Mutating a nanobody against Heat shock factor-binding protein 1

The target was Heat shock factor-binding protein 1 from Osteoglossocephalai: MAGSKSKAANDLTAVMETAMQTLQSKFQNLSDQIIAKLDEMGTRIDDLENNVADLMTQAGMEDKNKTKQVYLILVFALKLGRVHDQVLS

The starting nanobody, numbered sequentially, was: EVQLVESGGGLVQAGGSLRLSCAASGSDLSLSRNRWYRQAPGKQRELVASISSRGITIYVDSVKGRFTISRDNAENTLYLQMNSLKPEDTAVYYCWDYVYGNPPREYWGQGTQVTVSS

The predicted pose of the binder on its target:
């Protein structure tokens, strides 16, 4: 029952299947590249998290000392400002 | 000094399984991001799988569902369980360790050959 129409339809089906397999392979390759880029971004985020943790530790120790110094300076400046305003006014 | 030594590669028939190991010394893998890469002849090295310090795993689609990355903190060893192997998986597989610091440093193993015959 195979005629020239049946053979031509089978040839077209084979061409379409090959084209779909090629497209599928191209999409898988693109997907793999995107996943690799996402994991590279994960490494950059990990680096940022570690750097922020280190900076927060340093800033916490330095900020505690600087906060005390700033507070003492602000209290001193407020007291001097009141004296200064009274003298000038 | 950080050293990474891969093992477990070899020749296997399609549909078979292999387990790759990467023993680390000089660094603590539990504090690191670790990856397996592979490189087929004449092709660029490509990511296969990644595991973060928190244990979060990522796989490329071409191996998802077939490969499993894991880490044994007590033995300081990274693993890649490879199931349902295909001839397309034939490559040299490399262990990768990312040691955070200032500056951060990456380290590579020597590679282990995996060959999948049809």
């Amino acid at each position: 029952m195979a005629g020239s129409k049946s053979k031509a339809a089978n040839d077209l089906t084979a061409v379409m299947e090959t084209a779909m397999q090629t497209l599928q392979s191209k999409f898988q390759n693109l997907s793999d590249q995107i996943i690799a880029k996402l994991d590279e971004m994960g490494t950059r985020i990990d680096d940022l998290e570690n750097n922020v943790a280190d900076l927060m530790t340093q800033a916490g120790m330095e900020d505690k000392n600087k906060t005390k110094q700033v507070y003492l300076i602000l209290v001193f400046a407020l007291k001097l400002g009141r004296v200064h305003d009274q003298v000038l006014s | 000094e950080v050293q990474l030594v891969e093992s477990g590669g070899g020749l296997v028939q399609a549909g078979g399984s292999l387990r790759l190991s990467c023993a680390a010394s000089g660094s603590d893998l539990s504090l690191s991001r670790n990856r397996w890469y592979r490189q087929a002849p004449g092709k660029q090295r490509e990511l296969v799988a990644s595991i973060s310090s928190r244990g979060i795993t990522i796989y490329v689609d071409s191996v998802k569902g077939r490969f499993t990355i894991s880490r044994d903190n007590a033995e300081n060893t990274l693993y890649l369980q490879m199931n349902s192997l295909k001839p397309e998986d034939t490559a040299v597989y490399y262990c990768w360790d990312y040691v955070y610091g200032n500056p951060p440093r990456e380290y590579w193993g020597q590679g282990t050959q995996v060959t999948v015959s049809s």

All structures and binding effects described here were computed, not measured.

The first candidate made two mutations in the nanobody's CDR2, I58→R and Y59→R. I58 had rested against target D39, and Y59 had grazed target I35. Predicted affinity was far lower, and no reliable binding pose emerged. Adding positive charge near an acidic residue was evidently not enough, and the starting design remained the reference.

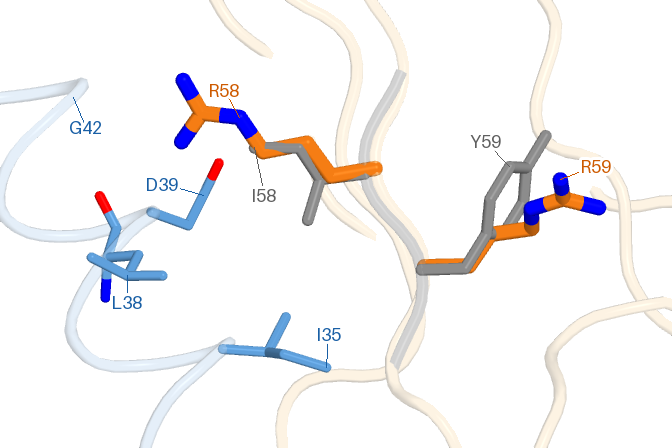
I58→R and Y59→R near target I35 and D39, with old side chains gray, new ones orange and target residues blue. The close-ups each come from a single predicted structure, whose polar contacts are dashed; some don't hold up in repeat predictions, and the text doesn't count them.

Next came Y98→R and P104→H in CDR3. Y98 had packed against target T43 and D47, hydrogen-bonding to the latter, while P104 had only brushed D47. The pair was predicted to boost binding and became the reference. R98 kept the T43 contact and formed a salt bridge with D47, while H104 lay against D47 and hydrogen-bonded to target N51. Nanobody Y100 also gained packing on D47 but lost its hydrogen bond to target D46. Either mutation could explain the gain, since both added polar partners for this polar stretch of helix.

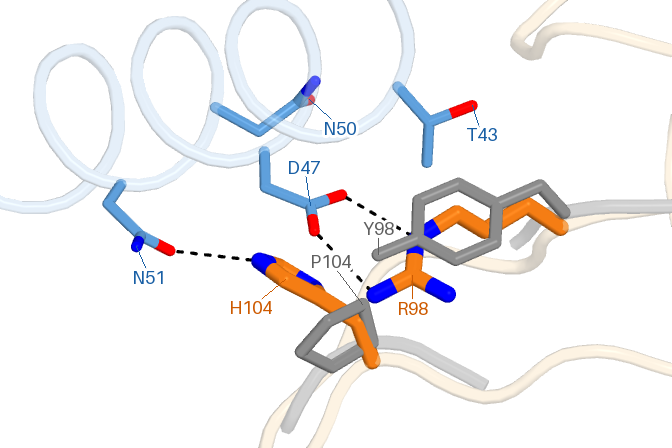
Y98→R and P104→H beside target T43, D47, N50 and N51.

R54→S in CDR2 was combined with Y100→D in CDR3. R54, originally salt-bridged to target E49, now hardly reached it, whereas Y100 lay across target D46, D47 and N50. The candidate came out far behind in the prediction, without a dependable pose. An aspartate beside two target aspartates would probably be repelled.

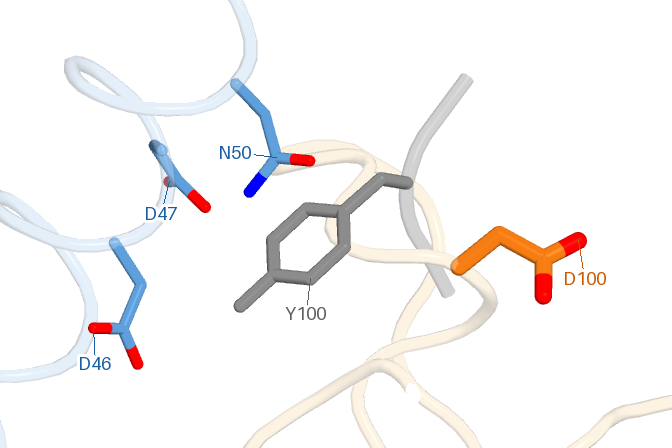
Y100→D beside target D46, D47 and N50.

Another candidate paired I58→R with H104→G. In the reference, I58 lightly touched target I35 and D39, and H104 engaged target D47 and N51. The pair was expected to hurt badly and yielded no trustworthy complex. Glycine has no side chain to replace histidine's contacts, although R58 may also have contributed.

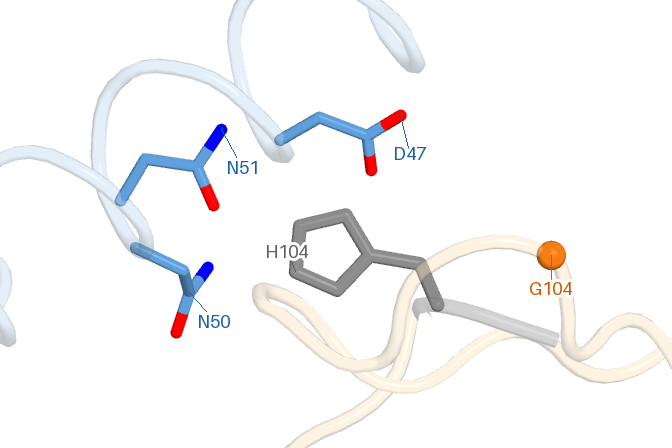
H104→G near target D47, N50 and N51.

R33→F in CDR1 came with Y100→F. R33 had bridged target D39 and D46 and rested on G42, while Y100 covered target D46, D47 and N50. Predicted affinity fell sharply, and the pose became uncertain. Losing the arginine's salt bridges seemed a larger chemical change than losing the tyrosine's hydroxyl.

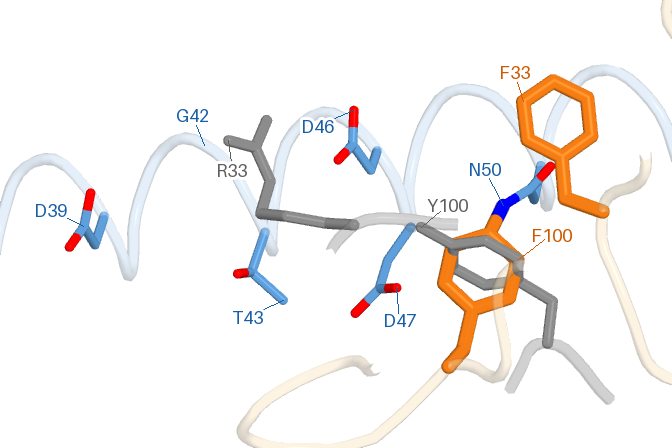
R33→F and Y100→F near target D39, G42, D46, D47 and N50.

R54→F and Y100→N replaced the arginine that skimmed target E49 and the ring over target D46, D47 and N50. Together they were predicted to be very damaging, with no convincing pose. Asparagine probably could not cover the same surface as a ring.

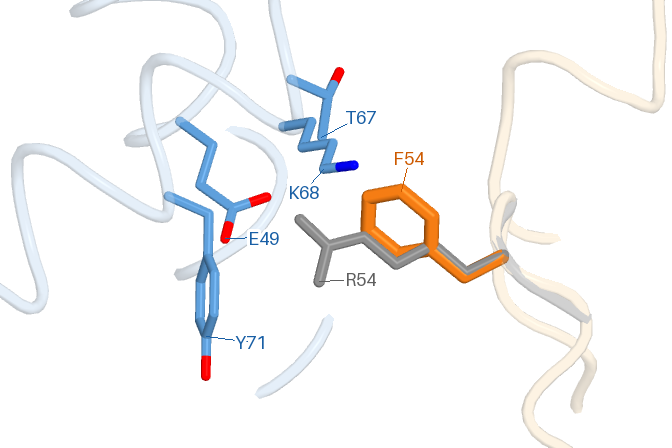
R54→F near target E49, T67, K68 and Y71.

R33→Y, R98→S and Y100→W were then tried together. R33 had paired with target D39 and D46, R98 with target D47, and Y100 had packed alongside. This candidate fell far behind in the prediction and lacked a credible pose. Removing both arginines' salt bridges was a plausible cause, so the effect of tryptophan remained unknown.

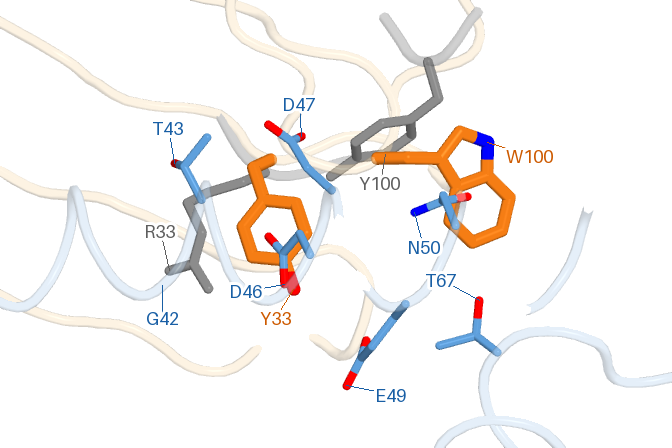
R33→Y and Y100→W near target G42, D46, D47 and N50.

R33→D and Y100→L again changed the residues meeting target D39 and D46 and the neighboring D47 and N50. They were predicted to diminish binding greatly, leaving no reliable pose. The charge reversal likely turned attraction to the target's aspartates into repulsion.

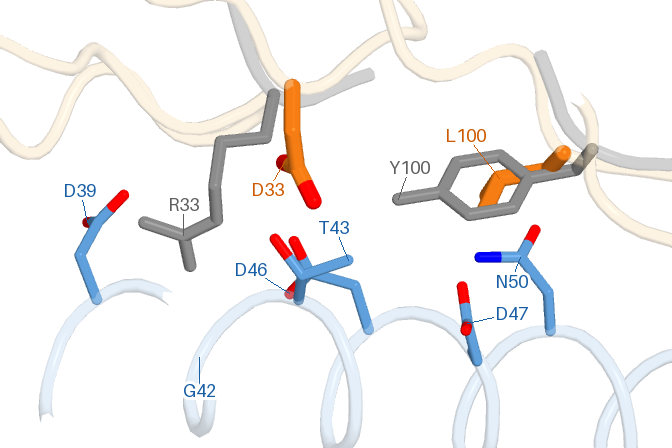
R33→D and Y100→L near target D39, D46, D47 and N50.

R54→V was tested with Y100→N, altering the faint contact with target E49 and the packing over target D46, D47 and N50. Predicted affinity was much lower, and the pose was unresolved. Y100→N had now fared poorly with two different partners, casting suspicion on it, although both candidates also lost R54.

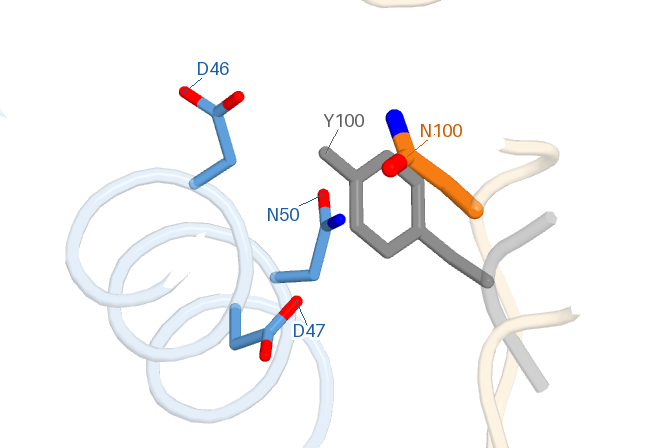
Y100→N beside target D46, D47 and N50.

W96→L and Y100→S shrank two CDR3 residues. W96 had just reached target T43, and Y100 had spanned target D46, D47 and N50. The pair was expected to hurt severely, although a pose was retained. L96 made no lasting contact, and S100 hydrogen-bonded to D47 and touched N50 but no longer covered D46. Nanobody H104 also lost its bond to target N51. Small gains around target D39 and G42 apparently did not offset these losses.

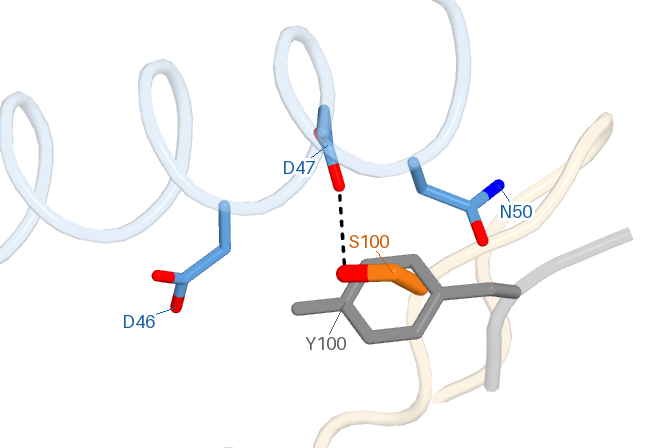
Y100→S beside target D46, D47 and N50.

The next candidate combined I58→N, W96→K and Y100→F. I58 had grazed target I35 and D39, W96 had brushed target T43, and Y100 had covered target D46, D47 and N50. The set was predicted to be highly damaging and gave no dependable pose. The slight contacts of I58 and W96 did not explain this, though their bulk may have supported nearby side chains.

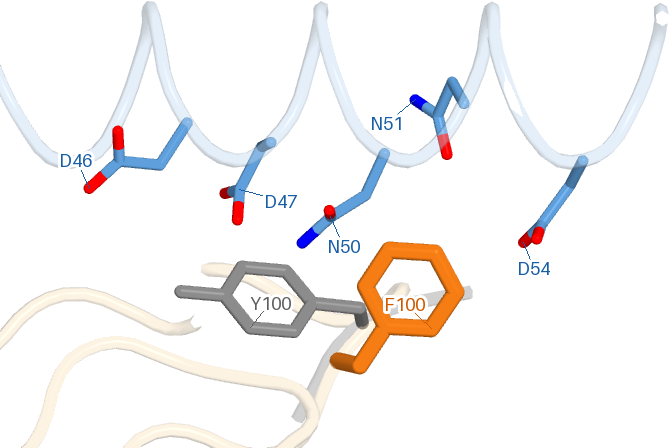
Y100→F near target D46, D47, N50 and N51.

R98→K and H104→R changed the salt bridge to target D47 and the histidine bonded to target N51. Predicted binding dropped steeply, with no clear pose. Both new residues were positive, which suggested that shape and hydrogen-bond geometry mattered as well as charge.

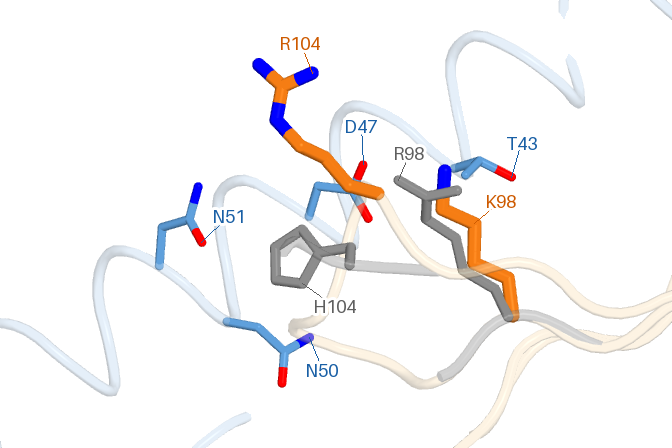
R98→K and H104→R near target T43, D47, N50 and N51.

R35→K in CDR1 accompanied Y100→F. R35 had formed a salt bridge with target D39 and hydrogen bonds to its backbone and to target T43, while Y100 lay over target D46, D47 and N50. This candidate came out ahead in the prediction and became the reference. K35 kept the salt bridge and the T43 bond, though not the backbone bond, and F100 kept the ring's packing. In the framework, nanobody L47 gained contact with target D39, and nanobody D61 with target S31 and I35, while nanobody R98 left target T43. Neither mutation could be credited alone, but the hydroxyl at position 100 appeared dispensable, pointing to the accompanying mutations in the earlier Y100→F candidates.

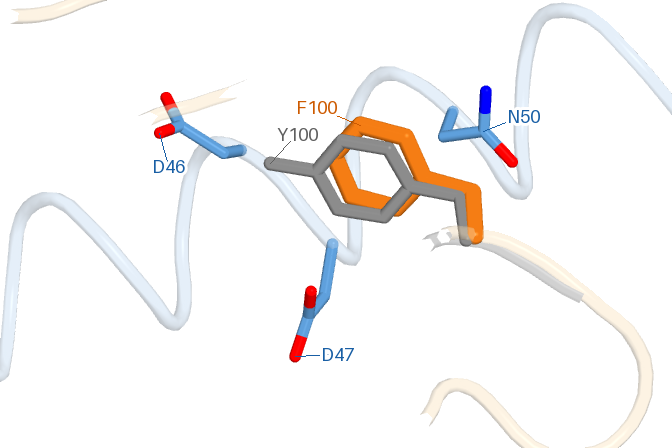
Y100→F beside target D46, D47 and N50.

L31→G in CDR1 was joined by S52→T and R54→K in CDR2. None of these positions had a persistent target contact in the reference. Predicted affinity was higher, and all three were carried forward in the new reference. The new residues made no stable contacts either, but nanobody R33 gained a hydrogen bond to the backbone of target G42. The benefit may have been indirect, through loop shape.

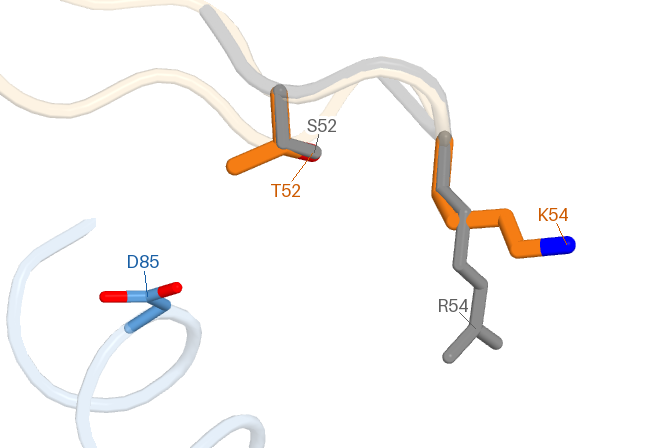
S52→T and R54→K, shown with target D85.

R33→F was then paired with I58→R. R33 had held target D39, D46 and G42, while I58 only skimmed target I35 and D39. The pair was predicted to diminish binding sharply, with no trustworthy pose. An arginine at position 58 apparently could not stand in for the one at 33.

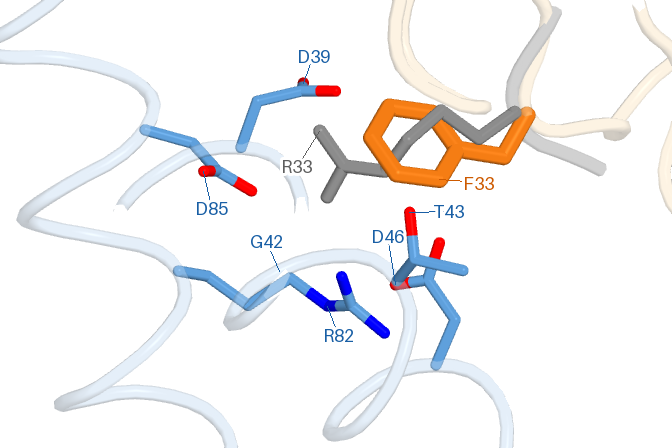
R33→F near target D39, G42, T43 and D46.

I56→V and T57→A in CDR2 came with R98→M. I56 and T57 had made no lasting contact, whereas R98 had paired with target D47. The set was expected to hurt greatly, and no reliable complex emerged. Methionine is long but uncharged, so the lost salt bridge was the likeliest cause.

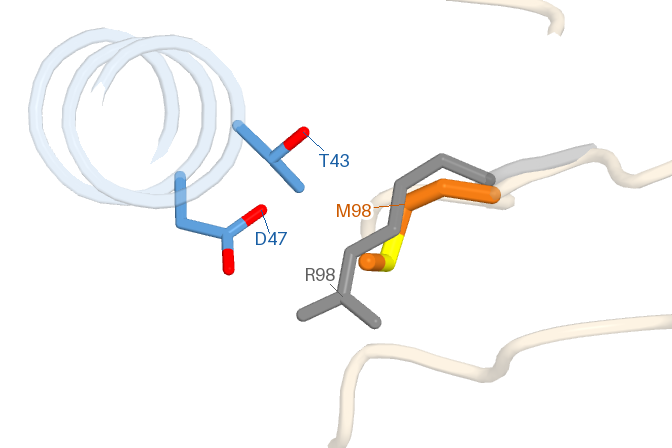
R98→M beside target T43 and D47.

R33→Y and T57→D changed the arginine engaging target D39, D46 and G42, and a threonine with no regular target partner. Predicted affinity was far lower, without a settled pose. Tyrosine could not replace the salt bridges, and extra negative charge may have added to the cost.

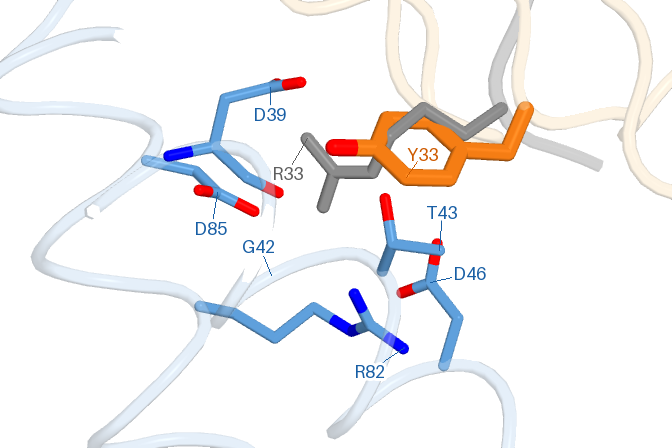
R33→Y near target D39, G42, T43 and D46.

K35→D was combined with T57→Y. K35 had salt-bridged target D39 and hydrogen-bonded to target T43, while T57 held no stable contact. The pair was predicted to be severely damaging and produced no convincing pose. An aspartate facing target D39 and near E40 was probably repelled.

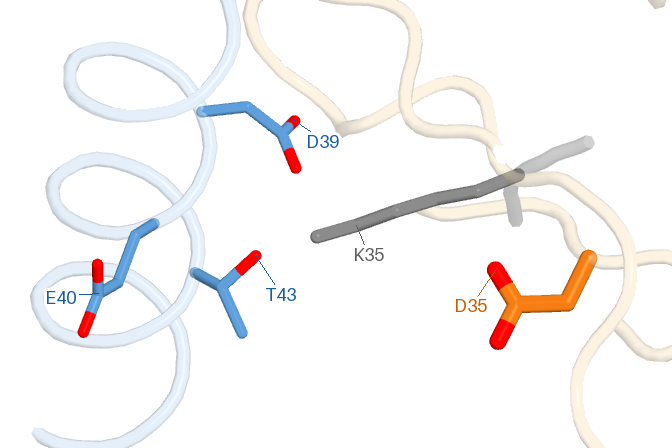
K35→D beside target D39, E40 and T43.

The best design carried L31→G, R35→K, S52→T, R54→K, Y98→R, Y100→F and P104→H. It came out far ahead of the start in the prediction, with moderate confidence in its modelled interface.

Its sequence was: EVQLVESGGGLVQAGGSLRLSCAASGSDLSGSRNKWYRQAPGKQRELVASITSKGITIYVDSVKGRFTISRDNAENTLYLQMNSLKPEDTAVYYCWDRVFGNPHREYWGQGTQVTVSS

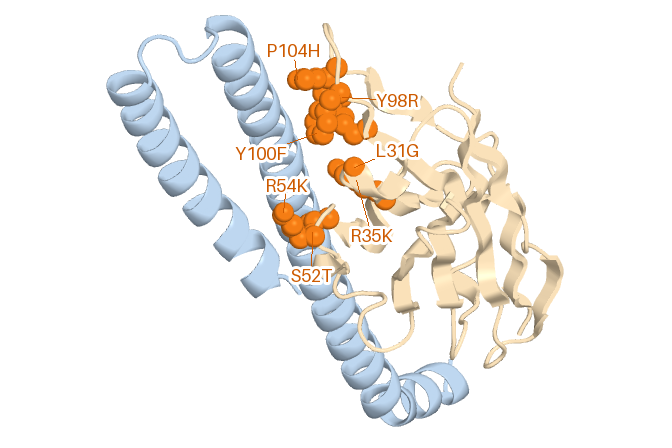
The final complex, with the target pale blue, the nanobody pale orange and the mutated side chains as orange spheres.

The predictions favored well-placed positive side chains along the target's acidic helix: nanobody R33 for target D39 and D46, K35 for target D39 and T43, and R98 for target D47. They also favored a ring at nanobody position 100, phenylalanine or tyrosine, over target D46, D47 and N50, with H104 reaching target N51 and W96 resting on target T43. Nanobody L47, S50, V60, D61 and S62, never mutated, supplied packing and hydrogen bonds from target Q28 to D39.

The predictions disfavored replacing R33, losing the arginine at 98, placing acidic residues at 33, 35 or 100, and putting small or non-aromatic residues at 100. Extra positive charge was no general remedy, as every candidate with R58 fared poorly. Because mutations always came in groups, these preferences for individual positions remained inferences.